Mutating a minibinder against an SCP domain-containing protein

The target is an SCP domain-containing protein from Bacillota.

Target sequence: MKRKIQTTLSALALFAALALPASAARWQFIALPSGCGLPVSCWQQCPEQTCPDQSCPDTDCSGGSCTGQPDTPSTPEQPSEPDTPEAPSQPDSGSVLAEERAVVSLVNEIRAQYGLSALTLDESLCRYARVKSQDMQQNGYFSHESPTYGSPFDMMRSFGISYSYAGENIAMGYSSAQSVVDAWMNSAGHRANILSANFTSIGVGYVANGGYWTQWFLG

Starting minibinder: MKLKFTDEQFEKLMKLMEKAKEEGASDEEAFEILMEFFAENSPEFAEKVEKLKDLDPEEVAEKLIEIMANFYAQLKKTYGEKMKFHFIFHF

Predicted complex (target, then binder):
């Protein structure tokens, strides 16, 4: 048994290396990053910039903000006007993550280069795609098939999503929108989803823990 | 989630992968090290790979990568911050 398995594995490993296009790596070996000491919770609460204070942040936060607003008069006493409250932060207003929006922007930049119409960012679809990414992270799997929800079609159906066309791309271990979009564009099957004329809308789900990404395309 | 290794097995993997990184191993070399570790230490992995021997060559490559990604996802889930190396995958 051990000898047969070892022979099979050696043949399969060599064959996998030869069967994949050299330019379309589906995996990379990467050291874990050692950041400047930023905890994950800091990132969750500060979507704008990196570090608000501490050692290196002042110089890191794009010195432009330090020079930014001499023209804004900080006149203290506003007259007591009737308060029109600033746009209230509604519970529904912040559900799409910056990373998710960035993927959509990058996809639409690529589509424009190919003469395709932009996909509409669907905010509810982003929330549902994030459920897929959370499912993969929480249950320790990486597959189009969910042990909880079934196929991508089953999962979409369980959410009441209607479509004539649907597609899914997934990724694990990527920490930036640019890197994950580049990776998908280097794979013919995933590139085909991004460049399909059949789709009209997109949702993206990102989970920072483990770097899980899901793209759902609908048409 | 049935992927469990002894502390000795896990420490061996971490040392192997750290040394591979230090020596500038290619992505393929690192993939092979991880695959051999799973095959030697997980009967479930060995069974799944054995089922591939009768498939067409392209299907073998695709399914092997899927199996590896799933086992790596389980490893990450089980060991979390104790991991000293990183793989990325996309489908």
């Amino acid at each position: 048994m051990k000898r047969k398995i070892q022979t099979t594995l050696s043949a399969l490993a060599l064959f996998a290396a030869l069967a994949l296009p050299a330019s379309a790596a589906r995996w990379q070996f990467i050291a874990l990053p050692s950041g400047c000491g930023l905890p994950v919770s800091c990132w969750q609460q500060c979507p704008e910039q990196t570090c608000p204070d501490q050692s290196c942040p002042d110089t890191d936060c794009s010195g432009g903000s330090c020079t930014g607003q001499p023209d804004t008069p900080s006149t203290p006493e506003q007259p007591s006007e009737p308060d029109t409250p600033e746009a209230p932060s509604q519970p529904d207003s912040g559900s799409v993550l910056a990373e998710e929006r960035a993927v959509v922007s990058l996809v639409n930049e690529i589509r424009a280069q190919y003469g395709l119409s932009a996909l509409t960012l669907d905010e509810s679809l982003c929330r549902y795609a994030r459920v897929k990414s959370q499912d993969m992270q929480q249950n320790g799997y990486f597959s189009h098939e969910s042990p909880t929800y079934g196929s991508p079609f089953d999962m979409m159906r369980s959410f009441g999503i209607s479509y004539s066309y649907a597609g899914e791309n997934i990724a694990m271990g990527y920490s930036s929108a640019q890197s994950v979009v580049d990776a998908w564009m280097n794979s013919a099957g995933h590139r085909a989803n991004i460049l399909s004329a059949n789709f009209t809308s997109i949702g993206v789900g990102y989970v920072a823990n483990g770097g899980y990404w899901t793209q759902w395309f609908l048409g | 989630m049935k992927l469990k290794f002894t502390d000795e097995q896990f420490e061996k993997l971490m040392k192997l992968m750290e040394k591979a990184k230090e020596e500038g191993a290619s992505d393929e070399e690192a993939f092979e090290i991880l695959m051999e570790f799973f095959a030697e230490n997980s009967p479930e992995f060995a069974e799944k790979v054995e089922k591939l021997k009768d498939l067409d060559p392209e299907e073998v490559a695709e399914k092997l990568i899927e199996i590896m990604a799933n086992f790596y996802a389980q490893l990450k889930k089980t060991y979390g911050e104790k991991m000293k190396f990183h793989f990325i995958f996309h489908f």

All structures and binding effects here are predictions from modelled interfaces, not measurements.

Step 1. F45K/A69G changes F45 in binder helix 3, which grazes target L9, and A69 in helix 4, which rests against target F142. The variant is likely a much poorer binder than the starting design, which remains the current lead. No reliable pose emerges. A charge replacing an aromatic ring and a glycine within a helix could each unsettle the fold.

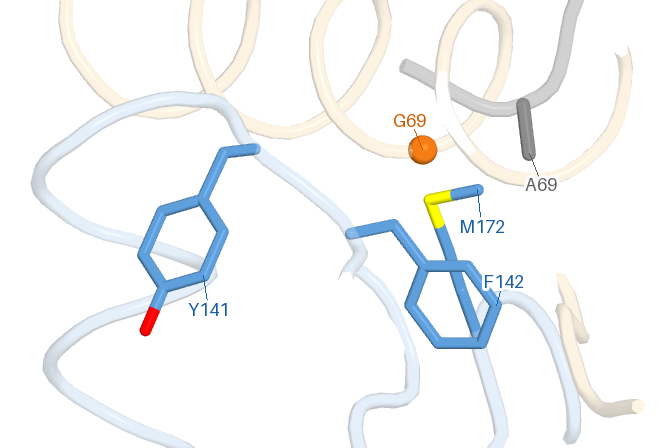
A69G overlaid on the earlier pose near target Y141, F142 and M172, with the old side chain gray, the new one orange and target residues blue. Here and below, any dashes link polar atoms that lie close in one sampled model; a bond that most other predictions lack is treated as absent in the text.

Step 2. F31R/H90K replaces a helix 2 ring lying against target W27 and a strand histidine that sits among target R26, A171, A183 and W184, hydrogen-bonding to Y174 and the A183 backbone. The variant is predicted to grip far less firmly than the current lead. It cannot be placed with confidence, perhaps because these largely nonpolar surroundings accommodate the added charges poorly.

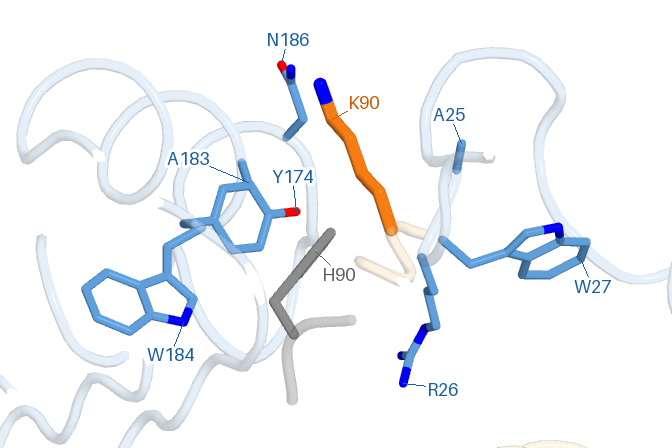
H90K overlaid on the earlier pose, beside target R26, Y174, A183 and W184.

Step 3. In N70R/H86N, the original N70 hydrogen-bonds to the target F142 backbone, while H86 pairs its backbone with target I30 and contacts L32 and G173. Predicted engagement falls sharply relative to the current lead, and the pose is uncertain. Arginine may be too long for that close backbone contact, or asparagine may cover too little of the histidine's site.

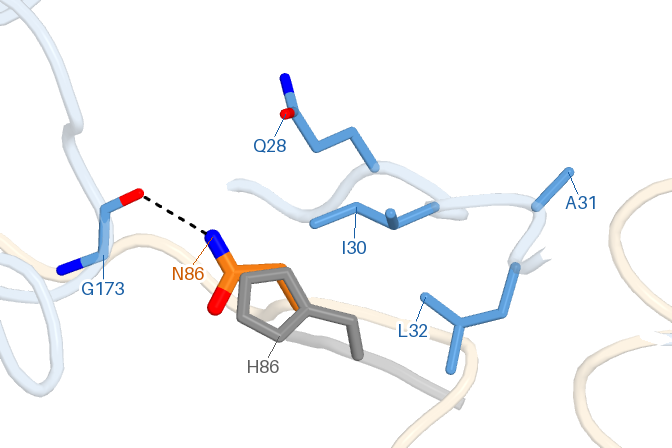
H86N with target Q28, I30, L32 and G173.

Step 4. P57Y/F87N alters a helix 4 proline touching target F15 and a strand phenylalanine against target W27 and F29. In silico, this looks like a major downgrade from the current lead. There is no dependable pose to inspect, but stripping an aromatic ring from between those target aromatics is a plausible cost, as is the added bulk at binder position 57.

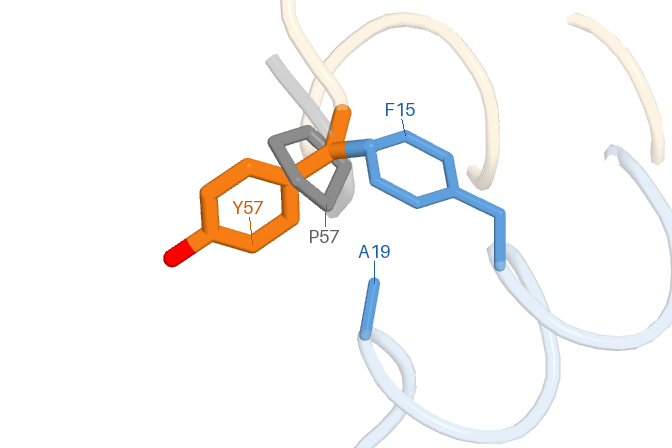
P57Y next to target F15 and A19.

Step 5. K21E/N70T/I88K changes K21, which touches target A31; N70, bonded to the target F142 backbone; and I88, which pairs with target Q28 and contacts I30, G173 and Y174. This is likely a much better binder and becomes the current lead. The pose shifts, with K88 pairing with target R26, two residues along the strand, while still touching G173 and Y174. E21 meets target W27 and F29, and T70 keeps the hydrogen bond while adding Y141. Binder E18 and A20 also reach target F29 and W27, respectively. The new strand register may underlie the gain, though no single mutation can be credited.

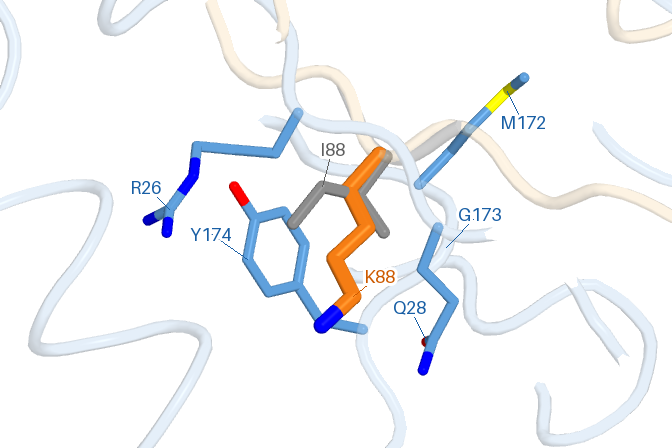
I88K with the old binder overlaid on the new pose, near target R26, Q28, G173 and Y174.

Step 6. E50D/F85Q shortens a helix 3 glutamate that brushes target I5 and T8, and replaces a strand phenylalanine now lying against target W27. The modelled grip is far weaker than the current lead's, with no convincing pose. Losing the aromatic contact seems the likelier cause, although aspartate is also a poorer helix former than glutamate.

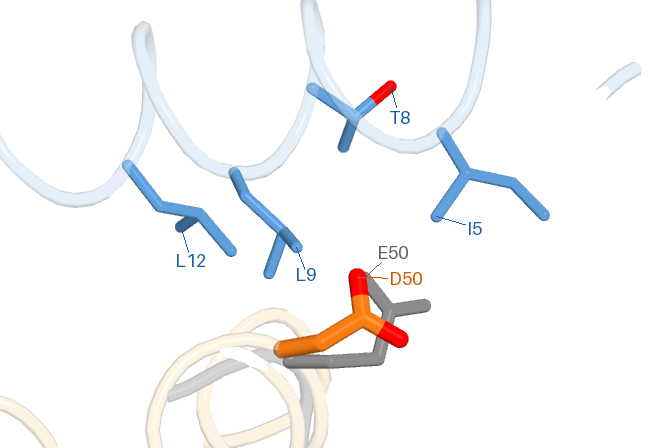
E50D overlaid on the earlier pose, facing target I5, T8, L9 and L12.

Step 7. E18V/K82W/K84I mutates E18, against target F29, and two loop lysines: K82 skims target L32, while K84 contacts F29 and L32 and pairs with the I30 backbone. Predicted engagement is greatly reduced against the current lead. Yet V18 and I84 keep their partners, and W82 reaches target P39 and P70. Binder A73 loses target Y141 and H90 loses target H190, but these changes hardly explain so large a drop.

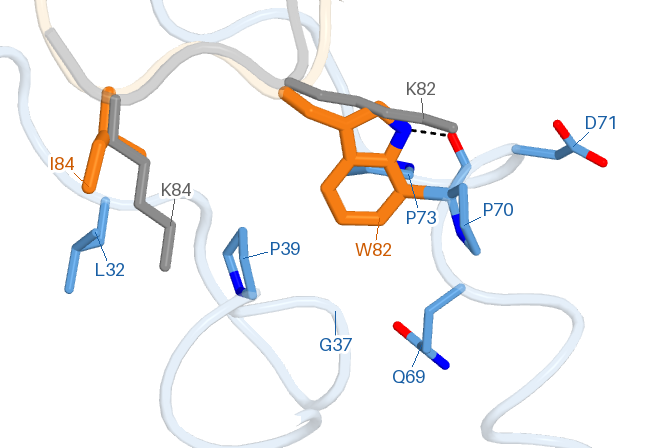
K84I and K82W with the old binder overlaid on the new pose, near target L32, P39 and P70.

Step 8. E50D/A69E again shortens the glutamate near target I5 and T8, this time also changing the alanine against target F142. Computationally, it looks like a severe downgrade from the current lead. The binder finds no trustworthy pose. A carboxylate probably fits badly against that ring, and alanine may offer a snug, helix-friendly fit that neither glutamate nor glycine matches. E50D could also contribute.

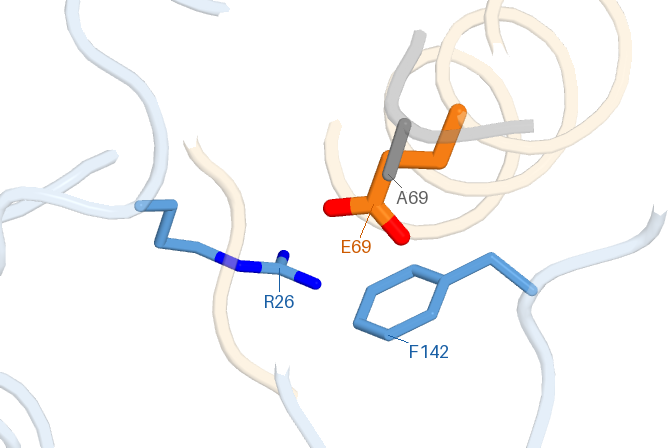
A69E beside target R26 and F142.

Step 9. K53F/F91L changes K53 in helix 3, which has no consistent target partner, and the terminal F91, which contacts target F142, H144 and I170 and makes backbone hydrogen bonds to I170 and H190. The result is likely a better binder and takes over as the current lead. L91 preserves all those interactions, while F53 reaches target T8 and L12. Binder E32 gains target A13, though A73 loses Y141. Extra nonpolar coverage of the target helix may help, but so might leucine's fit.

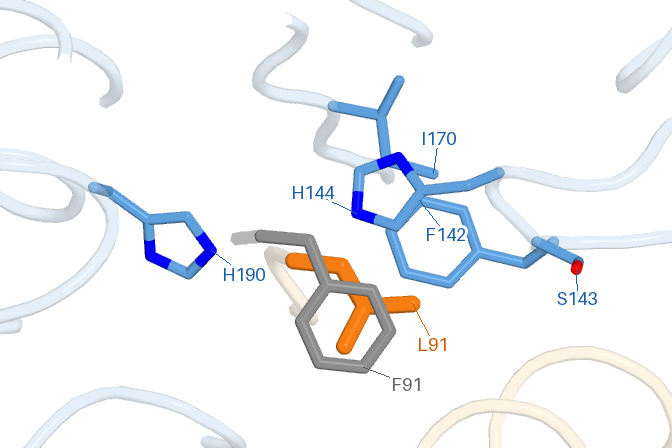
F91L among target F142, H144, I170 and H190.

Step 10. M35L/E50Q/E66K replaces M35, against target L9 and A13; E50, now without a stable partner; and E66, which hydrogen-bonds to target S143. The variant is expected to hold far less firmly than the current lead. L35 retains only L9, Q50 gains nothing, and K66 merely grazes F142 and S143. Lysine cannot accept a hydrogen bond as glutamate does, which, with leucine's shorter reach, may explain the loss.

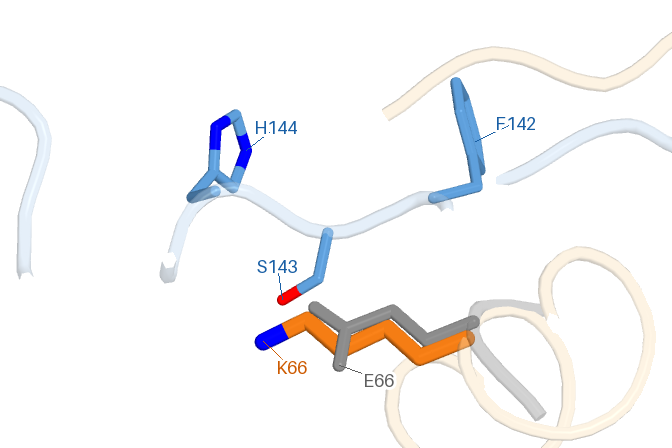
E66K beside target F142, S143 and H144.

Step 11. I65F/H86V/H90I changes I65, touching target L20 and A24; H86, paired with target Q28 and bonded to the G173 backbone; and H90, bonded to the target S23 and A24 backbones beside A183, W184 and H190. Predicted engagement is comparable, so the current lead stays. The strand slips back to its starting register, V86 pairing with target I30 and I90 with R26, while F65 meets R26 and W27. I90 still contacts A183, W184 and H190, so nonpolar packing may offset the lost polar bonds.

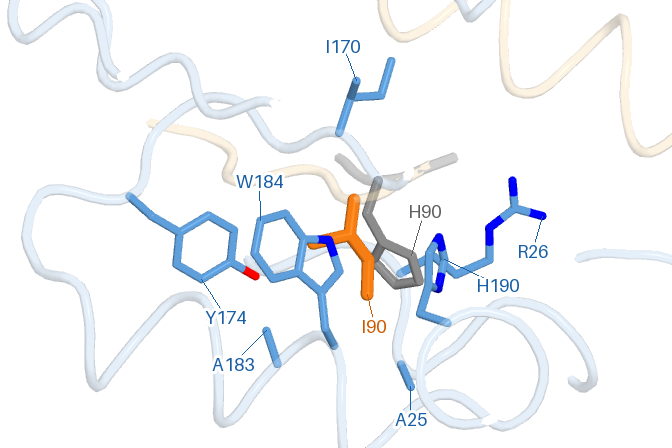
H90I surrounded by target R26, Y174, A183, W184 and H190.

Step 12. In A25I/E36T/T70V, the original A25 makes a backbone hydrogen bond to target W27, E36 lightly touches target Q6 and L9, and T70 contacts target Y141 and bonds to the F142 backbone. The calculation points to a downgrade from the current lead. The pose moves, I25 meets F29 instead, and T36 just brushes L9. V70 keeps Y141 but lacks threonine's hydroxyl, so the missing hydrogen bond is a reasonable suspect alongside the rearrangement around W27.

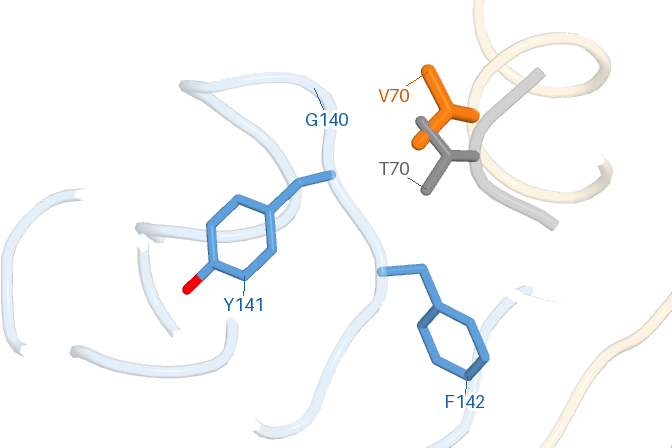
T70V against target G140, Y141 and F142.

Step 13. E18Y/P57W/F85T replaces residues touching target F29, F15 and W27, respectively. This is likely a far poorer binder than the current lead. In the shifted pose, Y18 and T85 have no consistent partners and W57 only skims target T8. Binder A25 and D27 also lose their hydrogen bonds to target W27. Large new rings apparently do not make up for disturbed contacts with the target's aromatics.

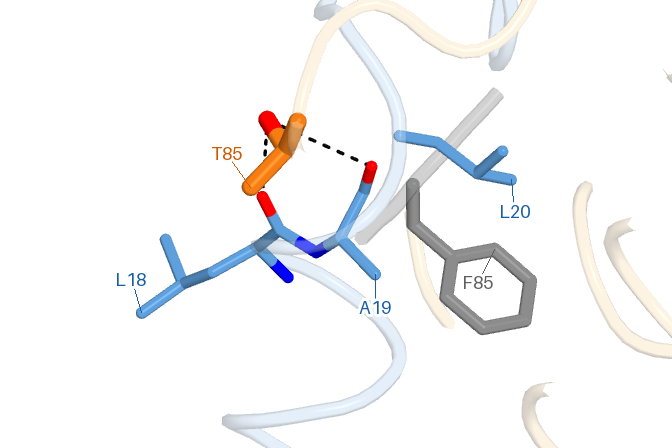
F85T with the old binder overlaid on the new pose, near target L18, A19 and L20.

Step 14. F53Y/E66M/F85H alters F53, against target T8 and L12; E66, bonded to target S143; and F85, against target W27. The predicted hold is much weaker than the current lead's. Y53 keeps only T8, M66 touches S143 without the hydrogen bond, and H85 moves to F29. Both the S143 bond and F85 have been lost in earlier unfavorable variants, which suggests they matter here too.

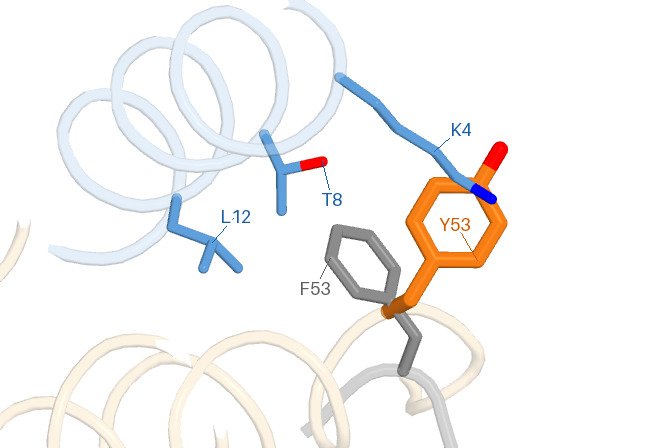
F53Y near target K4, T8 and L12.

Step 15. E32D/F53I/K84N changes E32, touching target A13; F53, against target T8 and L12; and K84, which contacts target F29 and pairs with I30. Modelled engagement improves, and this becomes the current lead. N84 keeps both interactions and adds L32, D32 only grazes A13 and A16, and I53 retains just T8. The contacts do not clearly explain the gain. Since I53 gives up L12 just as Y53 did, that loss alone is unlikely to account for step 14.

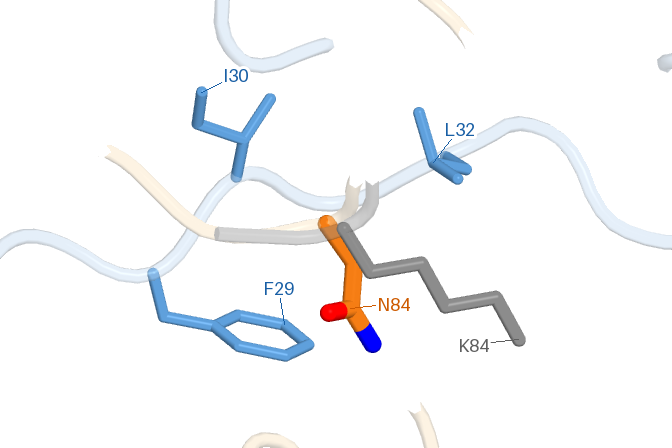
K84N alongside target F29, I30 and L32.

Step 16. V60A/Y72Q/H90K replaces V60, against target F15; Y72, against target M172; and H90, which pairs with target A24 and hydrogen-bonds to S23 and H190. In silico, it looks like a downgrade, and the current lead is kept. A60 still touches F15, but Q72 scarcely reaches M172, which binder A73 also loses. K90 bonds to S23 and stays among A183, W184 and H190, without the A24 pairing or H190 bond. Thinner coverage of M172 and a less well anchored strand probably share the cost.

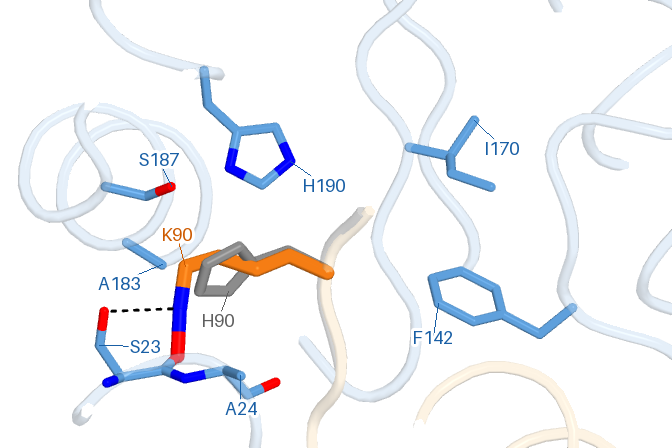
H90K near target S23, A24, A183 and H190.

The best design is the one from step 15, predicted to bind far better than the start, with a confidently modelled interface. It carries K21E/E32D/K53I/N70T/K84N/I88K/F91L.

Final sequence: MKLKFTDEQFEKLMKLMEKAEEEGASDEEAFDILMEFFAENSPEFAEKVEKLIDLDPEEVAEKLIEIMATFYAQLKKTYGEKMNFHFKFHL

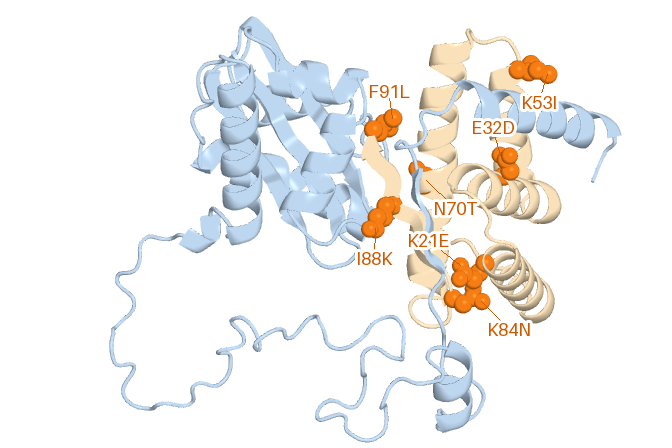
The final complex, with the target pale blue, the binder pale orange and side chains that differ from the start as orange spheres.

Every step combines mutations, so individual preferences remain inferences. The predictions favor a binder strand, with the loop residue before it, that pairs with target A24, R26, Q28 and I30 on one side and I170 and M172 on the other. They favor phenylalanines at binder 85 and 87 against target W27, with F89 and a hydrophobic residue at 91 against target F142. Lysine suits binder 88 in this register. Histidine serves at 86 and 90, although valine and isoleucine are tolerated there together with I65F in the starting register.

Along binder helix 4, the models favor alanine at 69, tyrosine at 72 over target M172, and hydrogen-bonding side chains at 66 and 70: glutamate for target S143 and threonine for the F142 backbone. Nonpolar residues at binder 35, 53, 57 and 60 cover the target helix from T8 to F15. The predictions argue against polar replacements for binder F31, F85 and F87, large rings at 57, glycine or charge at 69, lysine at 90, and giving up the hydrogen bonds at 66 and 70.